# Which mutations help a nanobody hold a DUF1330 protein?

## What is the target?

The target is a DUF1330 domain-containing protein from a Flavobacteriales bacterium, a family named for a domain of unknown function. The sequence below may be one domain of it.

Target sequence: MKAFGIFDVLSIHDEEGMARYREQVVPVVERFGGRYVAVGGPLEPVEGAERPTFPVIIEFPDMDCARAWYGSAEYAELKDLRHRSAHTQAYFLQAII

The binder is a nanobody of 120 residues, numbered sequentially along the chain.

Starting binder sequence: QVQLVESGGGLVQPGGSLRLSCAASGFKLYLYFVSWVRQAPGEGFEWVSSIWGTLTINDGDSAKGRFTTSRDDAKNTLYLQMSNLQPEDTGVYYCATQGLFIPSKGKISWGQGTQVTVSS

## Where is the site?

The site combines a charged helical stretch (E15, E16, A19, R20, R22, E23, V26, P27) with greasy strand residues (V9 to I12, Y36, V39, V56) and loop residues G40, G41, P42, T53 and F54. In the starting binder, CDR1 residues Y30 and L31 meet the helix, F33 and W52 reach V39 and F54, and L55 lies against V26 and Y36.

No laboratory measurement supports anything here: structures and outcomes alike are computed. Each variant is compared with the baseline, meaning the best design so far.

## 1. Y30R + L31F + F33L

Does Y30R + L31F + F33L in CDR1 disrupt the binder's association with the target? Binder Y30 hydrogen-bonds to the target's E16 and rests on E16 and A19. L31 lies against E15 and E16, and F33 against V39 and F54. The backbones of Y30 and L31 both hydrogen-bond to R22.

Result: No, association is predicted to be promoted, and all three mutations join the baseline. R30 forms salt bridges with E16 and E23, F31 adds contact with A19, and L33 keeps its predecessor's contacts. The likely gain is positive charge facing two glutamates, though the three changes are not separated.

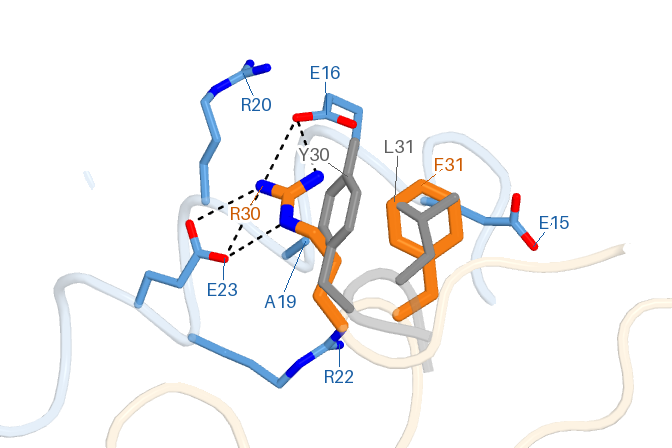
Close-up of Y30R and L31F near target residues E15, E16, A19, R22 and E23, with old side chains gray, new ones orange and the target's residues blue. Here and below, any dashes link polar atoms that lie close in one sampled model; only those that persist from model to model count as bonds in the text.

## 2. G53K + I57T

If G53K + I57T were the only difference from the baseline, would binding remain the same? Both positions are in CDR2. G53 just grazes the target's R22 and E23, and I57 makes slight contact with V39.

Result: No, it would decrease sharply, by prediction, and the baseline stands. The variant has no reliable modelled complex, so its new contacts cannot be read. One possible reason is that lysine brings positive charge close to R22, but I57T could equally be responsible.

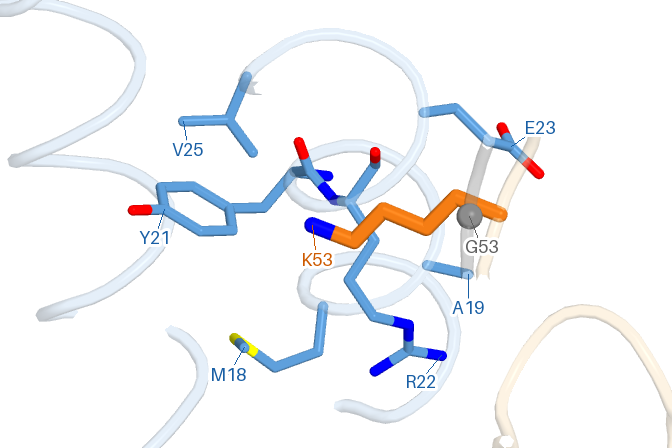
Close-up of G53K, laid onto the earlier design's pose, near target residues R22 and E23.

## 3. R30S + T54S + P103D

I'm tempted to drop R30S + T54S + P103D from the panel. Would that mean missing a better binder? R30 in CDR1 holds the salt bridges to the target's E16 and E23, T54 in CDR2 rests on E23, and P103 in CDR3 has no lasting contact.

Result: No, drop it; binding is predicted to decline, and the baseline is kept. S30 retains only the backbone hydrogen bond to R22. S54 still touches E23 and gains a hydrogen bond to its backbone, while D103 touches nothing steadily. Binder R71 picks up a salt bridge with E23. Uncharged serine cannot replace arginine's salt bridges, which probably contributes to the loss.

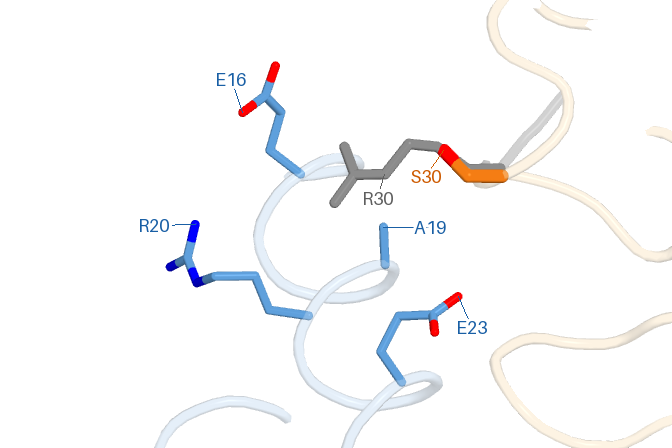
Close-up of R30S near target residues E16, A19, R20 and E23.

## 4. T54S + F101S

If you have time, could you check for me whether T54S + F101S gives the target a stronger partner than the baseline? T54 in CDR2 rests on the target's E23. F101 in CDR3 has no steady contact.

Result: Yes, a stronger partner is predicted, and both mutations enter the baseline. S54 keeps E23, hydrogen-bonds to its backbone and adds a backbone-to-backbone hydrogen bond with R22. S101 hydrogen-bonds to E15. Small polar side chains seem to suit this polar edge, but credit cannot be divided between the two.

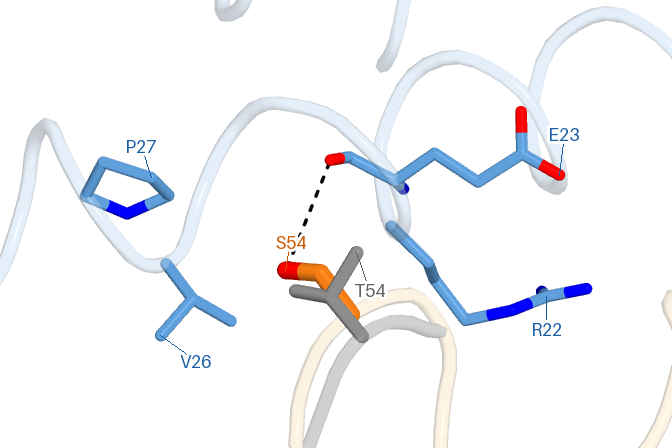
Close-up of T54S near target residues R22, E23, V26 and P27.

## 5. G53F + L100R + I108D

Suppose G53F + L100R + I108D were introduced into the binder. What would happen to its binding? G53 in CDR2 skims the target's R22 and E23, L100 in CDR3 sits against V9 and I12, and I108 in CDR3 has no steady contact.

Result: It would probably weaken greatly, according to the prediction, so the baseline is unchanged. The modelled complex is too uncertain to assign new contacts. Replacing greasy L100 with charged arginine beside V9 and I12 is a plausible cause, but the other two mutations are not ruled out.

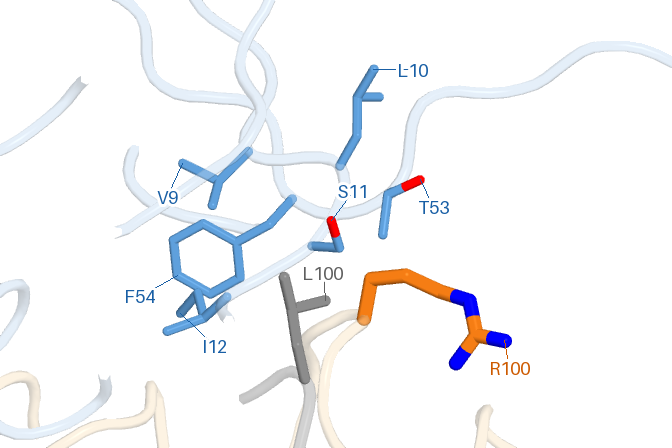
Close-up of L100R near target residues V9, L10, S11, I12, T53 and F54.

## 6. V34A

Does V34A disrupt the binder's association with the target? V34 belongs to CDR1 but has no steady contact with the target.

Result: No, association is predicted to be essentially unaffected, and V34 stays in the baseline. A34 makes no steady contact either. A small trim away from the interface would be expected to matter little.

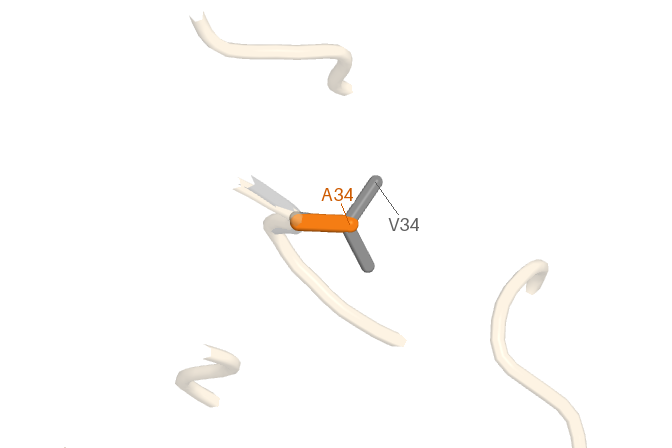
Close-up of V34A, with no target residue close enough to be drawn.

## 7. F31Y + G53S + G99K

If F31Y + G53S + G99K were the only difference from the baseline, would binding remain the same? F31 in CDR1 covers the target's E15, E16 and A19, with its backbone hydrogen-bonded to R22. G53 in CDR2 only grazes R22 and E23, and G99 in CDR3 has no steady contact.

Result: No, it would decrease markedly, by prediction, and the baseline holds. Y31 keeps F31's contacts and adds a hydrogen bond to E16; S53 hydrogen-bonds to the backbones of R22 and E23; K99 just reaches E15. Elsewhere, K28 loses its salt bridge with E16 and W52 its contact with V56. These mixed changes do not explain so large a drop.

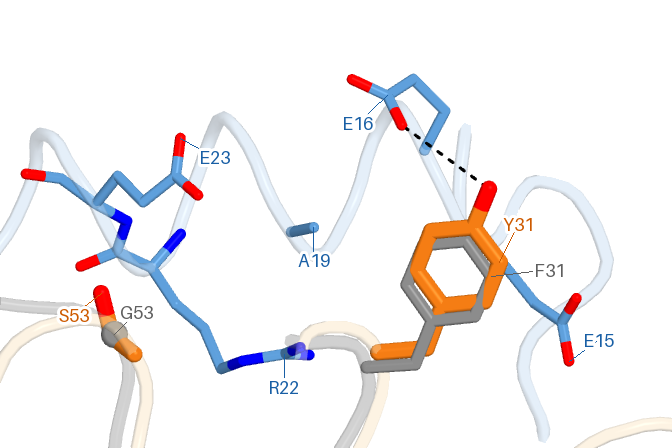
Close-up of F31Y and G53S near target residues E15, E16, A19, R22 and E23.

## 8. L55I

I'm tempted to drop L55I from the panel. Would that mean missing a better binder? L55, in CDR2, rests on the target's V26 and Y36.

Result: No, drop it; binding is predicted to decline steeply, and L55 remains. I55 still touches V26 and Y36, and binder I102 gains contact with S11 and I12. Against that, K28 loses its salt bridge with E16, and S54 its hydrogen bond to the backbone of E23. Leucine and isoleucine are equally greasy, so side-chain shape may matter, but the contacts do not account for the size of the loss.

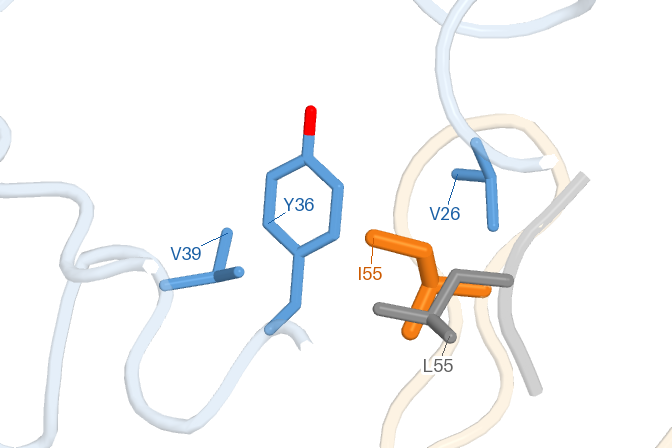
Close-up of L55I near target residues V26, Y36 and V39.

## 9. F31D + L55S + I108L

If you have time, could you check for me whether F31D + L55S + I108L gives the target a stronger partner than the baseline? F31 in CDR1 covers the target's E15, E16 and A19, L55 in CDR2 meets V26 and Y36, and I108 in CDR3 has no steady contact.

Result: No, a much weaker one is predicted, and the baseline is retained. No dependable complex is modelled, so replacement contacts are unknown. Aspartate would put negative charge beside E15 and E16, a likely problem, although the loss of greasy L55 may also count.

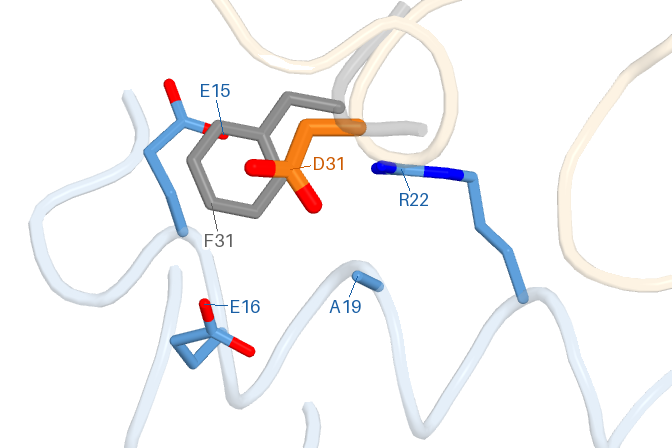
Close-up of F31D, laid onto the earlier design's pose, near target residues E15, E16, A19 and R22.

## 10. K28Y + R30D

Suppose K28Y + R30D were introduced into the binder. What would happen to its binding? Both positions are in CDR1. K28 forms a salt bridge with the target's E16; R30 forms them with E16 and E23, and also touches A19.

Result: It would probably weaken, the prediction says, so K28 and R30 stay. Y28 has no steady contact, and D30 keeps only the backbone hydrogen bond to R22. R71 gains a salt bridge with E23. The pair removes two positive charges and adds a negative one near glutamates, which likely explains much of the decline.

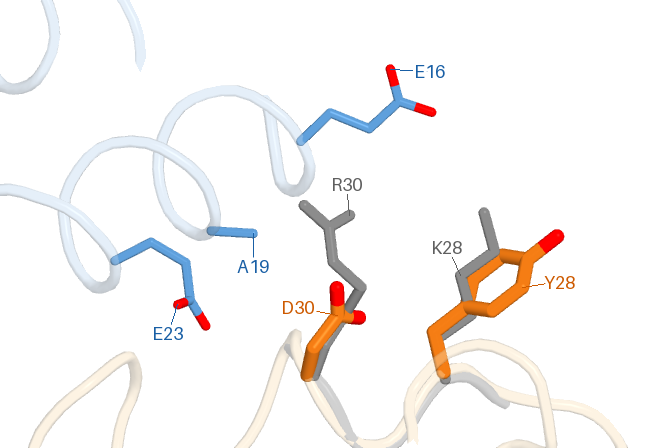
Close-up of K28Y and R30D near target residues E16, A19 and E23.

## 11. I57M + L100V

Does I57M + L100V disrupt the binder's association with the target? I57 in CDR2 lightly touches the target's V39, while L100 in CDR3 sits against V9 and I12.

Result: No, association is predicted to be promoted, and both mutations are carried forward. M57 settles more firmly on V39, and V100 touches V9, S11, I12 and F54. Both replacements stay greasy, as suits these neighbors, but their separate shares are unknown.

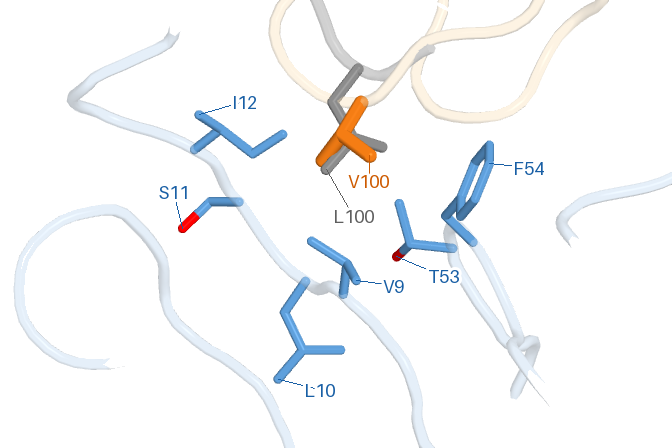
Close-up of L100V near target residues V9, L10, S11, I12, T53 and F54.

## 12. L33F + Q98Y

If L33F + Q98Y were the only difference from the baseline, would binding remain the same? L33 in CDR1 meets the target's V39 and F54. Q98 in CDR3 touches G40 and F54 and hydrogen-bonds to the backbone of G41.

Result: No, it would decrease, by prediction, and L33 and Q98 are kept. F33 holds the same contacts as L33. Y98 still meets G40 and F54, but its hydrogen bond moves to the backbone of T53. The contacts are traded rather than lost, so they give no clear reason.

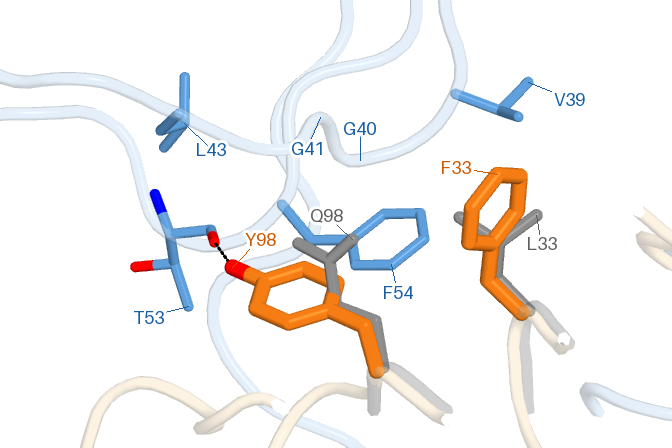
Close-up of L33F and Q98Y near target residues V39, G40, G41, L43, T53 and F54.

## 13. S54D + G106N

I'm tempted to drop S54D + G106N from the panel. Would that mean missing a better binder? S54 in CDR2 rests on the target's E23 and shares a backbone-to-backbone hydrogen bond with R22. G106 in CDR3 lightly touches T53.

Result: No, drop it; binding is predicted to decline, and the baseline survives. D54 keeps E23 but loses the bond with R22, and N106 has no steady contact. W47 and I108 also lose P42. Negative aspartate against negative E23 is a likely penalty, though G106N may contribute.

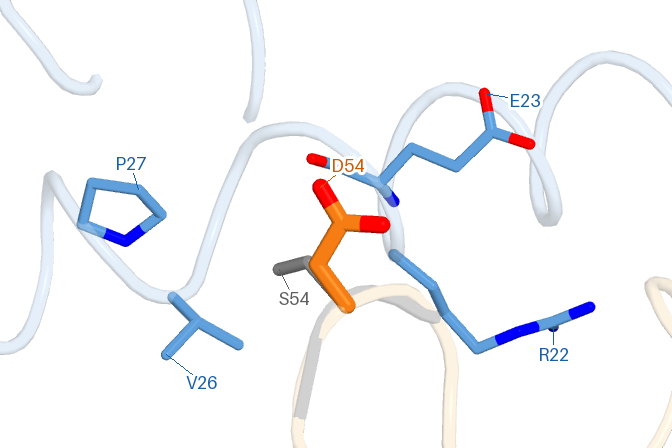
Close-up of S54D near target residues R22, E23, V26 and P27.

## 14. F31P

If you have time, could you check for me whether F31P gives the target a stronger partner than the baseline? F31, in CDR1, covers the target's E15, E16 and A19, and its backbone hydrogen-bonds to R22.

Result: No, a far weaker one is predicted, and F31 stays. The model offers no trustworthy complex from which to read P31's contacts. Proline lacks the aromatic ring and stiffens the backbone, so either effect could be to blame. As the only mutation here, it does carry the whole predicted loss.

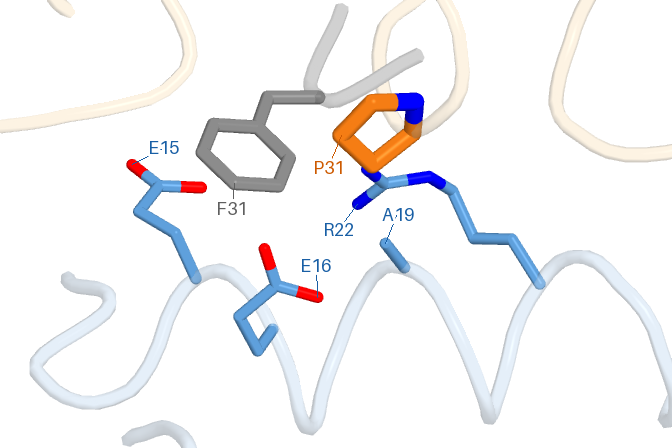
Close-up of F31P, laid onto the earlier design's pose, near target residues E15, E16, A19 and R22.

## 15. Y32L

Suppose Y32L were introduced into the binder. What would happen to its binding? Y32, in CDR1, makes only glancing contact with the target's R22.

Result: It would likely improve, by prediction, and L32 joins the baseline. L32 touches R22 no more than Y32 did. Around it, R30 gains A19, L33 gains G40 and Q98 gains G41, while S101 loses its hydrogen bond to E15. The benefit therefore seems indirect, through neighboring residues.

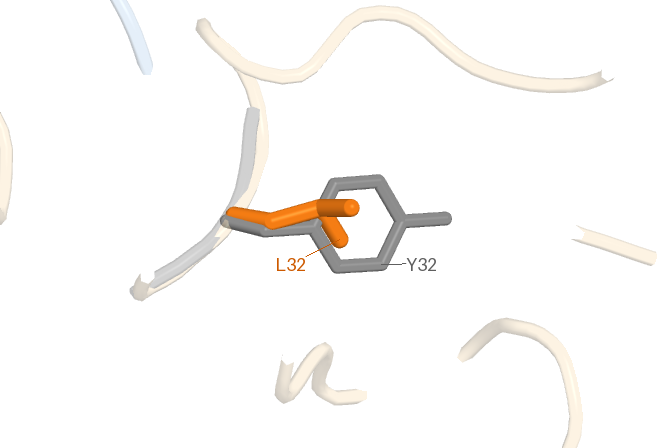
Close-up of Y32L, with no target residue close enough to be drawn.

## 16. L32A + S101V

Does L32A + S101V disrupt the binder's association with the target? L32 in CDR1 grazes the target's R22, and S101 in CDR3 now hydrogen-bonds to the backbone of I12.

Result: Yes, association is predicted to be disrupted, and both baseline residues remain. A32 still grazes R22, but V101 has no steady contact. The neighboring contacts to A19, G40 and G41 disappear, while W52 gains V56. Valine's side chain cannot make serine's hydrogen bond, a probable part of the loss.

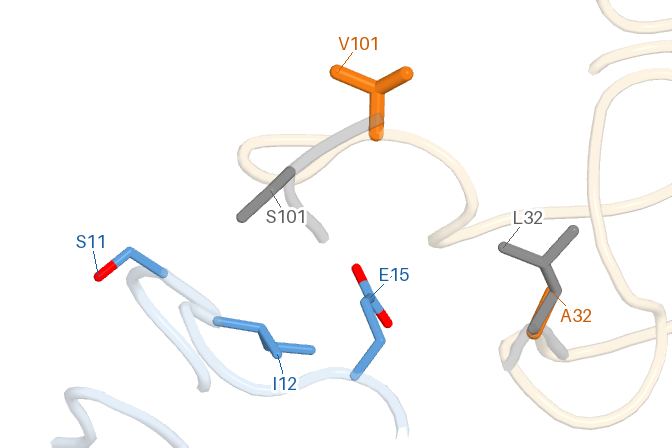
Close-up of L32A and S101V near target residues S11, I12 and E15.

## 17. V100Y

If V100Y were the only difference from the baseline, would binding remain the same? V100, in CDR3, touches the target's V9, S11, I12 and F54.

Result: No, it would decrease, by prediction, and V100 is kept. Y100 still meets V9, I12 and F54 but loses S11, and W52 loses F54. Tyrosine is much bulkier than valine, so it may crowd this patch.

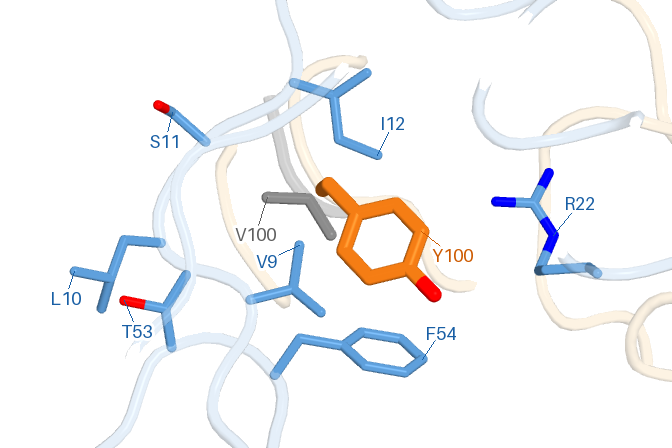
Close-up of V100Y near target residues V9, S11, I12, T53 and F54.

## Which design comes out best?

The overall best is the baseline after Y32L. It carries Y30R, L31F, Y32L, F33L, T54S, I57M, L100V and F101S, and its predicted binding is far better than the starting binder's.

Final binder sequence: QVQLVESGGGLVQPGGSLRLSCAASGFKLRFLLVSWVRQAPGEGFEWVSSIWGSLTMNDGDSAKGRFTTSRDDAKNTLYLQMSNLQPEDTGVYYCATQGVSIPSKGKISWGQGTQVTVSS

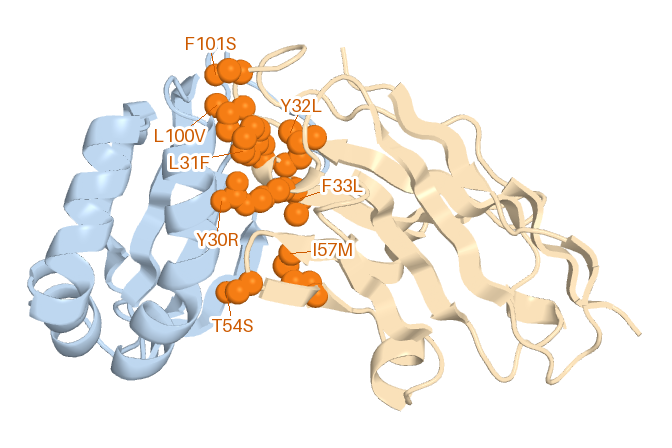
The whole final complex, with the target pale blue, the binder pale orange and the side chains that differ from the start shown as orange spheres.

## What does this target want from a binder?

Toward the helix, the predictions favor positive charge at position 30, where R30 pairs with E16 and E23; variants with serine or aspartate there fare worse, though always alongside other mutations. Position 31 favors phenylalanine. Proline alone is heavily penalized, and variants containing tyrosine or aspartate also fall far behind. Serine suits position 54, while aspartate brings unwelcome negative charge near E23.

Toward the strands and loops, greasy side chains are favored: L33 and M57 on V39, L55 on V26 and Y36, and V100 among V9, I12 and F54. Shape counts too, since L55I and V100Y each lose on their own. W52, never varied, bridges R22, Y36, V39 and F54. Polar Q98 and S101 hydrogen-bond to the backbones of G41 and I12, and their replacements fare worse in paired variants.

Position 32 favors leucine over tyrosine despite little direct contact. Glycine at 53 looks safest: lysine, phenylalanine and serine all appear in much weaker variants, though never alone. Above all, the predictions advise against negative charge near the glutamates, and against charge or excess bulk in the greasy patch.